# Side-chain swaps in an antibody Fv against an actinomycete antitoxin

The site on this antitoxin from Actinomycetes poses a problem of mixed chemistry. Its helices and adjoining loops place hydrophobic side chains close to acidic residues and arginines. A binder has to cover the nonpolar surface while leaving each nearby charge with either a partner or access to water.

Target sequence: MTDGPSEEPRFSPRPRRTAPEAGRRDTENALTELRAIVRRTEIVRDAGRDHFADGHPAYDVASMVILRLASLLERPELNMAHGPLSEDEVVAIRTTRNIAAHAGYRGMNDDLFWAAVTVRVPDIVRRLLEHLDDDLDDA

Starting antibody Fv: VH: QVQLVQSGAEVKKPGSSVKVSCKASGYTFTSYYISWVRQAPGQGLEWIGGILIIADITNYNAKFQGRVTITVDKSTTTAYMELSSLRSEDTAVYFCARSFSFMIIAFSDVWGQGTTVTVSS VL: DIQMTQSPSSLSASVGDRVTITCKASQSINELLAWYQQKPGKAPKFLIYAASNLHSGVPDRFSGSGSGTDFTLTISSLQPEDFATYFCQQAFGRTNTFGQGTKLEIK

This is the structural model for those sequences.
């Protein structure tokens, strides 16, 4: 694949980034989203466990943490086949997203959900951030 | 390695109590749910209760409510299950187990070896 | 209270057979079901979670399917080490209920 100039259409579309630059941008976008997830986990932790149930704003924030994390795991730049998460961790995140999307929160164990968002997700994201920072350093 | 090691076999008289220990190692003890499950001879599995350690929240099967107490010692990473007012039908193997899906599901991925409790006169 | 009913209670099969075990919930539990294998004198071994996901290290001859109330565990080609008792477990909300078990014996 050549990155040099090529025959352009008669119309002048937006310049495309080269493959290495596009990959770096995708990685930087993933880092930004992961950092935003961490901030949301802190909001859930700071709101406390006592009122954590469907209908509380912190519960909505916790749900968004899982949905965004599950979406990020689908991105190629995270390289989940050789990434820092175990296969079981990846499936657990996807299963939680699927339950939230299909079952509603009646089947959710709110105690486990609280612990997942406030304890496990921060550790998962830390490992993902370190993985992606190493990729940027190699660029 | 993730591991749960339970205390040894107990022989008890009716009306007494038993306290089974479950020593956890190889993972962050406070981050997980610990369940207790028993199996009477030739019978299936019966959930007794569990504890979400970080939040100090216990849940019990209604069948055992009032007779069972689940506790932890965070400094020794050990969970305990105490069953009081023992009857002969409490004769079983008692297991501790750690939840697999730490997200939203209490499926038990790591099990202790079991503790045989025999209640007889 | 959610009841979990397994079928059959026991079955006999030969090495190489395809085996299917079913679990029925008394109400919808969505996909919140696990399967365990237990050999005599041993703790249960975790096989499948969320109805269809193989736990790490479980051979791919094991598969799970179903949602709602009806679930199956399938062993595509039975091996000598697969003779055991199998349990399903629901984890809908904060309650846990096991099926009564299915004993798989060598024919």
């Amino acid at each position: 694949m050549t990155d040099g100039p090529s025959e352009e259409p008669r119309f002048s579309p937006r310049p495309r980034r080269t493959a290495p630059e596009a990959g770096r941008r995708d990685t930087e976008n993933a880092l930004t989203e992961l950092r935003a997830i961490v901030r949301r986990t802190e909001i859930v932790r700071d709101a406390g466990r006592d009122h954590f149930a469907d209908g509380h704003p912190a519960y909505d924030v916790a749900s968004m943490v899982i949905l965004r994390l599950a979406s990020l795991l689908e991105r190629p730049e995270l390289n989940m086949a050789h990434g820092p998460l175990s296969e079981d961790e990846v499936v657990a995140i996807r299963t939680t997203r699927n339950i939230a999307a299909h079952a509603g929160y009646r089947g959710m164990n709110d105690d486990l959900f609280w612990a997942a968002v406030t304890v496990r997700v921060p550790d998962i994201v830390r490992r993902l951030l370190e993985h992606l920072d190493d990729d940027l350093d190699d660029a | 390695q993730v591991q749960l090691v339970q205390s040894g076999a107990e022989v008890k008289k009716p009306g007494s109590s038993v306290k089974v220990s479950c020593k956890a190692s190889g993972y962050t003890f406070t981050s997980y749910y610990i369940s207790w499950v028993r199996q009477a001879p030739g019978q299936g599995l019966e959930w007794i209760g569990g504890i979400l350690i970080i939040a100090d929240i216990t849940n019990y099967n209604a069948k055992f409510q009032g007779r069972v107490t689940i506790t932890v010692d965070k400094s020794t990473t050990t969970a305990y299950m105490e069953l009081s007012s023992l009857r002969s039908e409490d004769t079983a193997v008692y297991f501790c187990a750690r939840s697999f899906s730490f997200m939203i599901i209490a499926f038990s991925d790591v099990w202790g070896q079991g503790t045989t409790v025999t209640v007889s006169s | 209270d959610i009841q979990m009913t397994q079928s059959p209670s026991s079955l006999s099969a030969s090495v190489g057979d395809r085996v299917t075990i079913t679990c029925k919930a008394s109400q919808s539990i969505n996909e919140l079901l696990a399967w365990y294998q237990q050999k005599p004198g041993k703790a249960p071994k975790f096989l499948i979670y969320a109805a269809s996901n193989l736990h790490s290290g479980v051979p791919d001859r094991f598969s799970g399917s179903g949602s709602g109330t009806d679930f199956t565990l399938t062993i595509s080609s039975l091996q000598p080490e697969d003779f055991a008792t199998y349990f399903c477990q629901q984890a809908f909300g904060r309650t846990n209920t096991f099926g009564q078990g299915t004993k798989l014996e060598i024919k």

Binder residues carry the prefix H: for the heavy chain or L: for the light chain, and target residues have no prefix. Numbering runs sequentially along each chain, without an antibody scheme. All structures and binding outcomes here are computed, and none is measured. Each candidate makes one swap in the baseline, the best design up to that point.

## Tyrosine in place of L:His55

In CDR-L2, L:His55 hydrogen-bonds to the target's Asp88. Consider tyrosine here, which is predicted to leave binding about where it is. The new ring rests against Asp88 without the hydrogen bond, so packing may roughly make up for the lost polar contact. The baseline is unchanged.

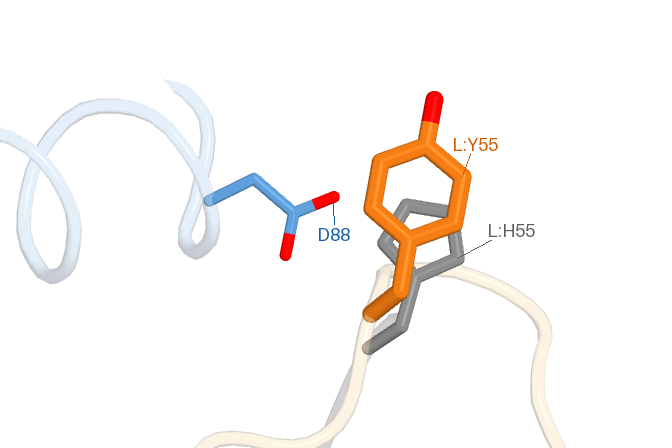
Tyrosine (orange) in place of L:His55 (gray), with the target's Asp88 in blue. Dashes in these pictures mark polar contacts in a single prediction; the description keeps to bonds found in a majority of the models.

## Asparagine in place of L:His55

This candidate trades the same histidine, Asp88's partner, for a small amide. If asparagine is introduced, modelled binding stays about the same. L:Asn55 makes no lasting contact with the target, L:Asn53 leaves Val91, and H:Asp109 now lies near the like charge of Asp88. The histidine's hydrogen bond therefore seems dispensable, though the starting design remains the baseline.

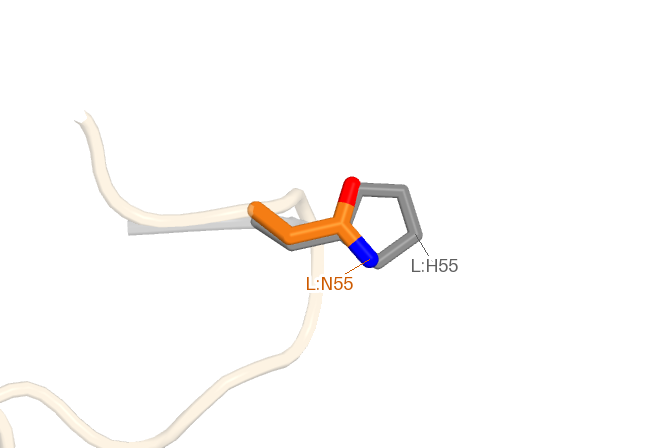
Asparagine in place of L:His55, with the old binder laid onto the new pose and no target residue near enough to draw.

## Arginine in place of H:Ile104

H:Ile104 in CDR-H3 sits against a largely nonpolar patch made of Thr96, Ile99, Met108 and Phe113. Predicted binding by the arginine variant surpasses that of the baseline.

The arginine keeps only the Ile99 contact, and the pose shifts. H:Tyr32 gains a hydrogen bond to Asp88, and H:Phe100 reaches Glu89 and Ala92. Meanwhile H:Leu52 leaves Asp111, H:Phe102 leaves Ile124, and H:Met103 leaves Ile93. A charged group is costly to bury where the isoleucine sits, so the benefit may come from the way the whole interface resettles. This swap is carried forward.

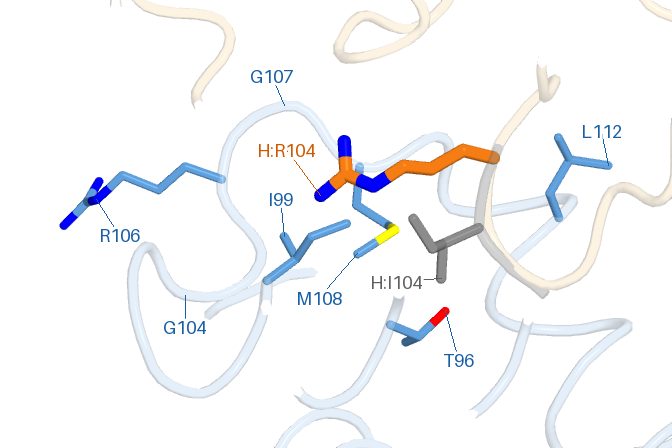
Arginine in place of H:Ile104, with target residues including Thr96, Ile99, Gly104, Arg106 and Met108.

## Tyrosine in place of L:His55, alongside H:Arg104

In the shifted baseline, L:His55 has no consistent partner on the target. Tyrosine now makes predicted binding much weaker. The complex cannot be modelled reliably, so no contacts explain the drop, and histidine stays. A swap that is neutral in one background can evidently be costly in another.

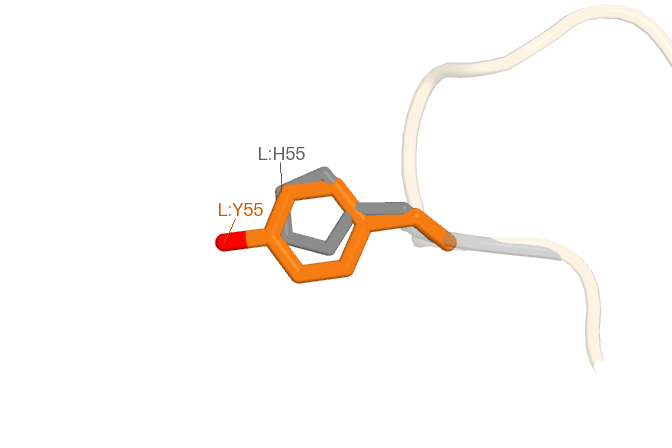
Tyrosine in place of L:His55, laid onto the baseline pose, with no target residue near enough to draw.

## Methionine in place of L:Leu32

L:Leu32 in CDR-L1 touches Ile99. With methionine on the binder at this position, computed binding is down against the baseline. The longer side chain reaches Thr95 as well as Ile99, so the contacts alone do not explain the loss. Holding a more flexible chain still may cost more than the added contact returns. Leucine is retained.

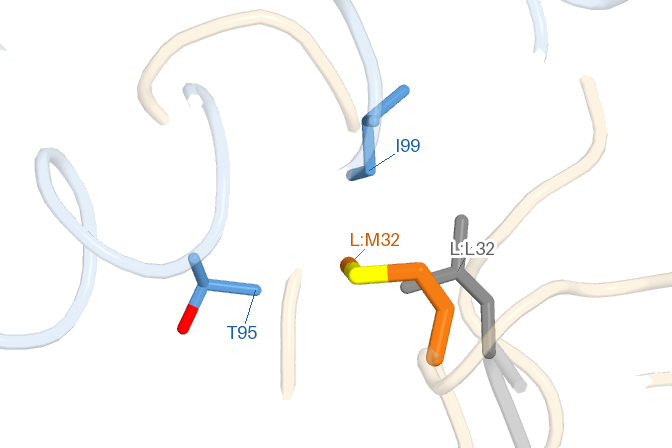
Methionine in place of L:Leu32, with the target's Thr95 and Ile99.

## Tyrosine in place of H:Leu52

H:Leu52 in CDR-H2 lies against Leu112. Introducing tyrosine sharply lowers predicted affinity. No dependable pose emerges, but a rigid ring with a polar tip may fit poorly where two leucines meet. The baseline keeps its leucine.

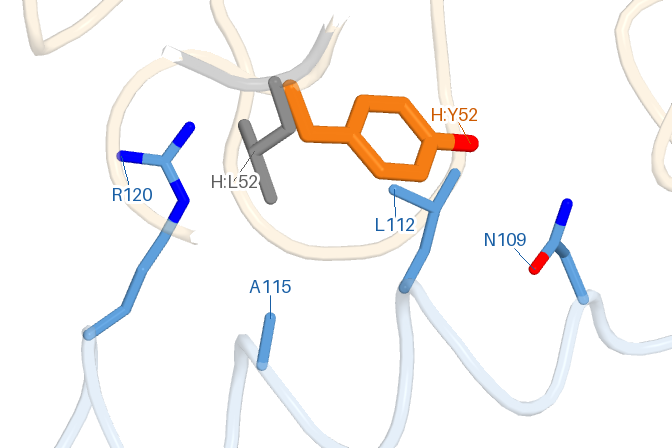
Tyrosine in place of H:Leu52, laid onto the baseline pose beside the target's Asn109, Leu112, Ala115 and Arg120.

## Tryptophan in place of H:Ile54

In the same loop, H:Ile54 makes a hydrophobic contact with Val119. Consider tryptophan here, which is expected to worsen binding greatly. The binder's placement becomes uncertain. One possible reason is that the indole, although hydrophobic, needs more room than this helix face offers. Isoleucine stays.

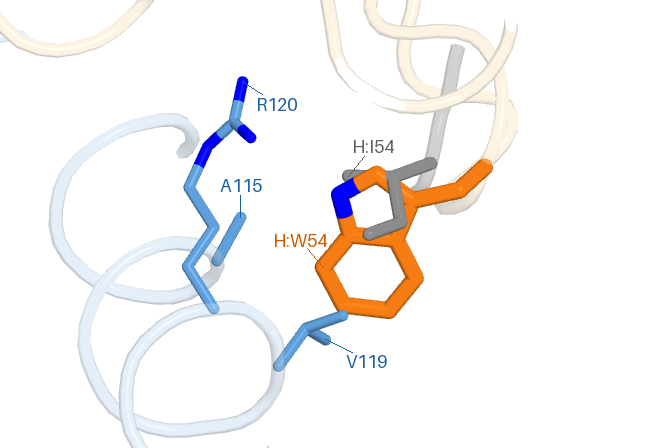
Tryptophan in place of H:Ile54, laid onto the baseline pose beside the target's Ala115, Val119 and Arg120.

## Phenylalanine in place of H:Asn59

H:Asn59, also in CDR-H2, only grazes the target's Asn109 and Leu112. If phenylalanine is introduced, modelled binding weakens severely. There is no trustworthy pose to interpret, though a large nonpolar ring may be ill suited to this partly polar edge. The swap is dropped.

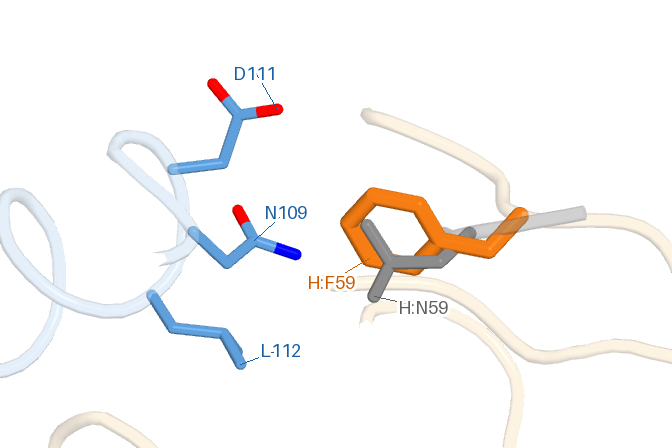
Phenylalanine in place of H:Asn59, with the target's Asn109, Asp111 and Leu112.

## Arginine in place of H:Ser31

H:Ser31 in CDR-H1 hydrogen-bonds to Arg120 through its backbone. The arginine variant exceeds the baseline in predicted binding.

The backbone bond survives, while the new side chain forms a salt bridge with Asp123 and lies along Arg127. H:Phe102 also regains Ile124. These gains appear to outweigh any repulsion from the nearby positive charges of Arg126 and Arg127. H:Arg31 joins H:Arg104 in the baseline.

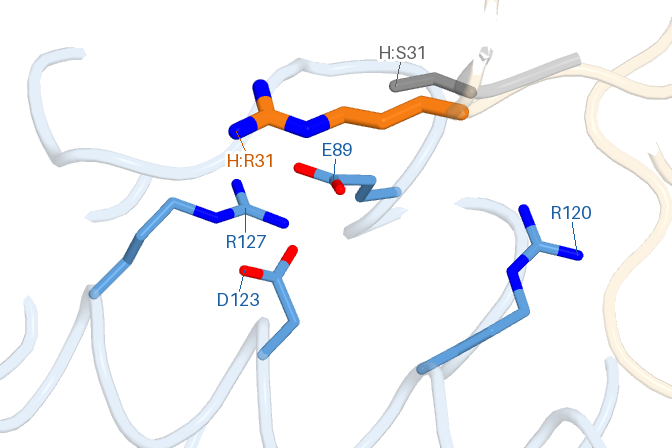
Arginine in place of H:Ser31, with the target's Glu89, Arg120, Asp123 and Arg127.

## Tyrosine in place of L:His55, alongside H:Arg31 and H:Arg104

L:His55 still lacks a stable target contact in this baseline. Tyrosine makes computed binding weaker. It hydrogen-bonds to Asp88, H:Tyr32 gains a bond to Ser86, and H:Phe100 trades Glu89 for Val91. These changes offer no clear cause for the decline, and they show that added hydrogen bonds need not improve a design. Histidine stays.

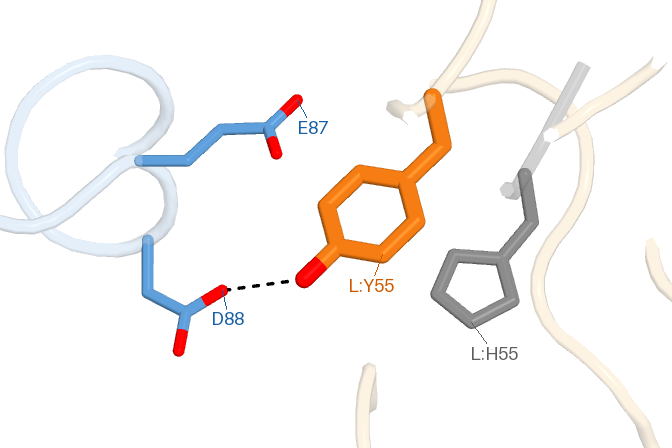
Tyrosine in place of L:His55, with the target's Glu87 and Asp88.

## Threonine in place of H:Asp109

H:Asp109 in CDR-H3 holds its negative charge close to that of Asp88. With threonine on the binder instead, predicted binding is up against the baseline.

The threonine touches Asp88 and hydrogen-bonds to it. H:Tyr32 moves its hydrogen bond from Asp88 to Ser86, H:Phe100 gains Ile124, and H:Phe102 gains Val121. The likely benefit is that a repelling carboxylate gives way to a neutral hydroxyl that can partner the acid. H:Thr109 is carried forward with both arginines.

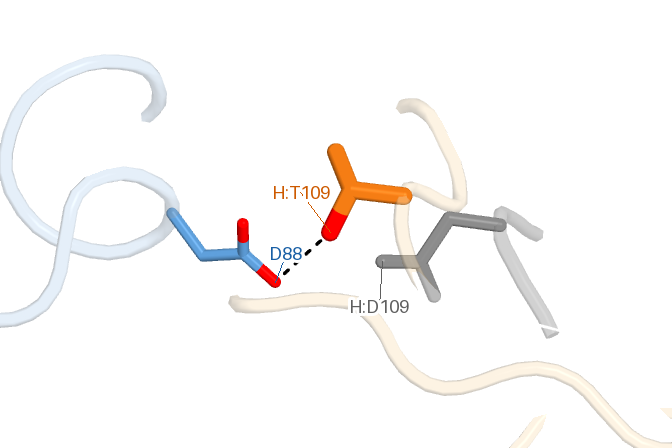
Threonine in place of H:Asp109, with the target's Asp88.

## Lysine in place of H:Phe102

H:Phe102 in CDR-H3 nestles among Ile66, Ile93, Thr96, Ala116, Arg120, Val121 and Ile124. Introducing lysine greatly lowers expected affinity. No reliable arrangement of the complex results. Lysine probably fills this mostly hydrophobic pocket poorly, and burying its charge would carry a further cost. Phenylalanine is retained.

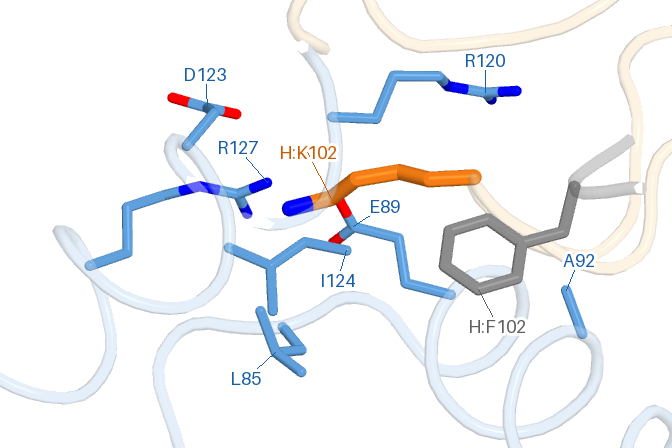
Lysine in place of H:Phe102, laid onto the baseline pose among target residues including Glu89, Ala92, Arg120 and Ile124.

## Asparagine in place of H:Ile105

H:Ile105 in CDR-H3 makes only glancing contact with Leu112. Consider asparagine, which is predicted to worsen binding. It finds no regular partner on the target, and neighbouring H:Arg104 loses its packing against Met108. The isoleucine may help shape the loop despite touching so little of the target, and it stays in the baseline.

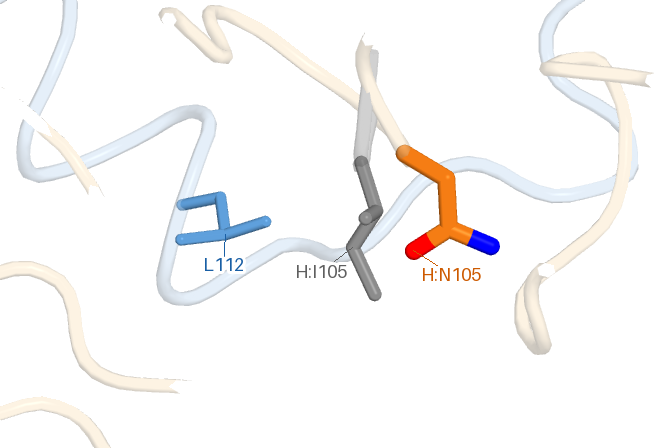
Asparagine in place of H:Ile105, with the target's Leu112.

## Tyrosine in place of H:Ser101

The backbone of H:Ser101 in CDR-H3 hydrogen-bonds to Arg120. If tyrosine is introduced, computed binding weakens greatly.

The ring meets Leu112, but the bond to Arg120 disappears. H:Met103 gains contact with the target's Tyr105 while losing its backbone bond to Asn109. The added bulk seems to push the loop off its backbone anchors, and the baseline keeps serine.

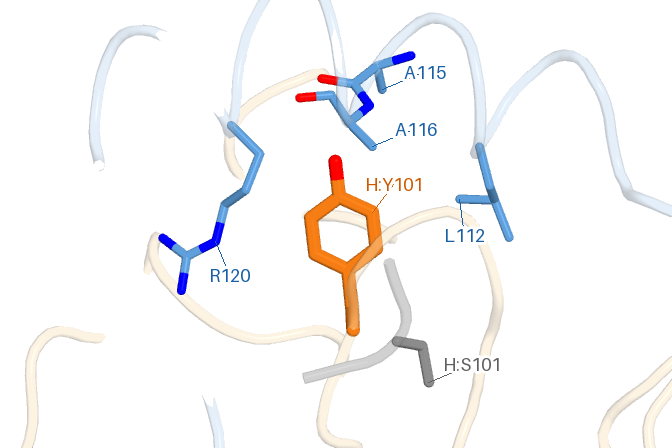
Tyrosine in place of H:Ser101, with the target's Leu112, Ala115, Ala116 and Arg120.

## Isoleucine in place of H:Met103

H:Met103 in CDR-H3 contacts Ile66, Thr96, Met108 and Phe113, and its backbone hydrogen-bonds to that of Asn109. Predicted binding by the isoleucine variant resembles that of the baseline. Isoleucine preserves all these contacts and adds Ile99, while H:Arg104 loses Met108. The patch appears to accept a branched side chain just as readily, but with no gain, methionine stays.

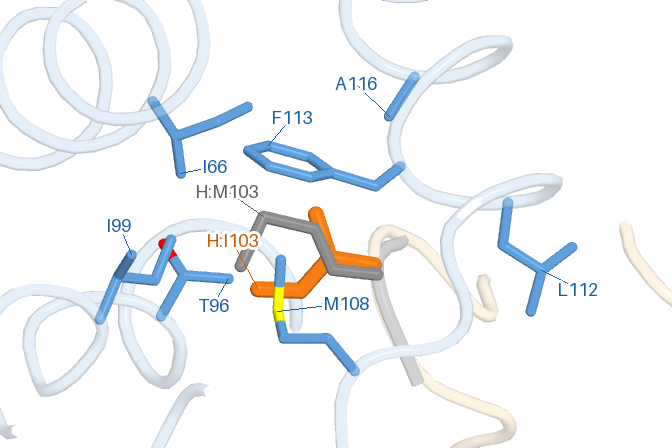
Isoleucine in place of H:Met103, with target residues including Ile66, Thr96, Ile99, Met108 and Phe113.

## Threonine in place of H:Met103

This candidate puts a smaller, more polar residue into the methionine's patch of Ile66, Thr96, Met108 and Phe113. Threonine makes modelled binding little different.

It gives up Ile66 but keeps the other contacts and the backbone bond to Asn109. H:Arg104 leaves Met108 and moves a hydrogen bond from the backbone of Gly104 to that of Gly107, and L:His55 stops packing against Glu87. Taken with the isoleucine result, this suggests that backbone placement matters more here than the exact side chain. The baseline is unchanged.

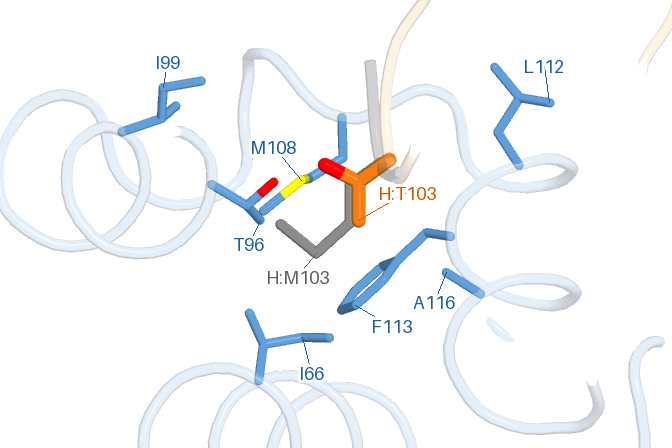
Threonine in place of H:Met103, with target residues including Ile66, Thr96, Met108 and Phe113.

## Isoleucine in place of L:Tyr49

The framework residue L:Tyr49 spans Val91 and Thr95. With isoleucine on the binder here, predicted binding is down against the baseline.

Isoleucine reaches only Val91. H:Phe100 loses Ile124, L:His55 loses its packing against Glu87, and H:Arg104 switches from the backbone of Gly104 to that of Gly107. The shorter side chain probably covers this helix less well. Tyrosine is retained.

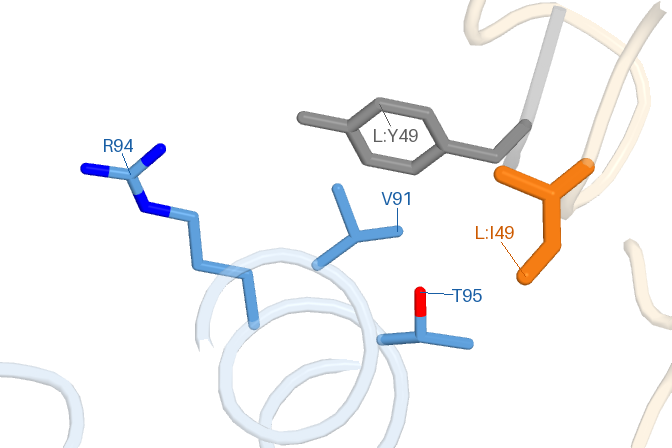
Isoleucine in place of L:Tyr49, with the target's Val91, Arg94 and Thr95.

## The design with H:Arg31, H:Arg104 and H:Thr109

The best design carries arginine in place of H:Ser31, arginine in place of H:Ile104 and threonine in place of H:Asp109. Its predicted binding is far better than that of the starting Fv, and its interface is modelled with confidence.

Final sequence: VH: QVQLVQSGAEVKKPGSSVKVSCKASGYTFTRYYISWVRQAPGQGLEWIGGILIIADITNYNAKFQGRVTITVDKSTTTAYMELSSLRSEDTAVYFCARSFSFMRIAFSTVWGQGTTVTVSS VL: DIQMTQSPSSLSASVGDRVTITCKASQSINELLAWYQQKPGKAPKFLIYAASNLHSGVPDRFSGSGSGTDFTLTISSLQPEDFATYFCQQAFGRTNTFGQGTKLEIK

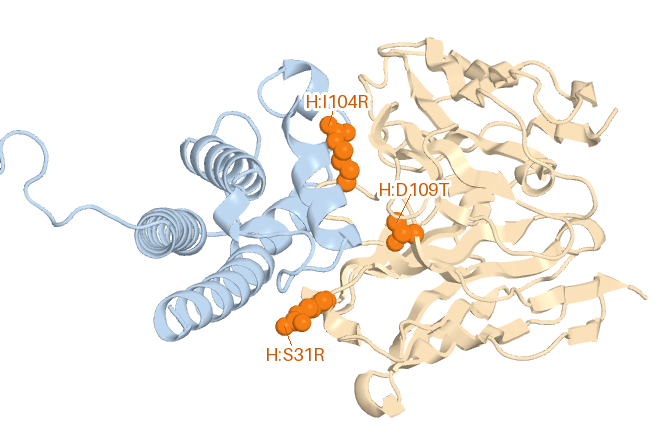
The whole final complex, with the target in pale blue, the binder in pale orange and the side chains that differ from the start as orange spheres.

## What this target wants from a binder

The predictions favor an interface centred on CDR-H3, with an aromatic ring in the hydrophobic pocket at H:Phe102 and further packing from H:Phe100. Backbone hydrogen bonds tie the small H:Ser101 to Arg120 and H:Met103 to Asn109, and isoleucine or threonine serves about as well as that methionine. Around this core, the predictions prefer the aliphatic H:Leu52, H:Ile54, H:Ile105 and L:Leu32, and the aromatic L:Tyr49, to the single alternative tried at each.

Among the polar contacts, they favor H:Arg31 opposite Asp123 and the neutral hydroxyl of H:Thr109 beside Asp88, which also forms a salt bridge with H:Arg98. They also favor H:Arg104, which in the final model hydrogen-bonds to the target's backbone at Gly104 and Arg106.

They argue against an acid facing Asp88, lysine in the H:Phe102 pocket, and bulky rings in place of H:Leu52, H:Ile54, H:Asn59 or H:Ser101. Tyrosine in place of L:His55 is also best avoided, since it is neutral at best and lowers predicted binding in both tested backgrounds that carry H:Arg104.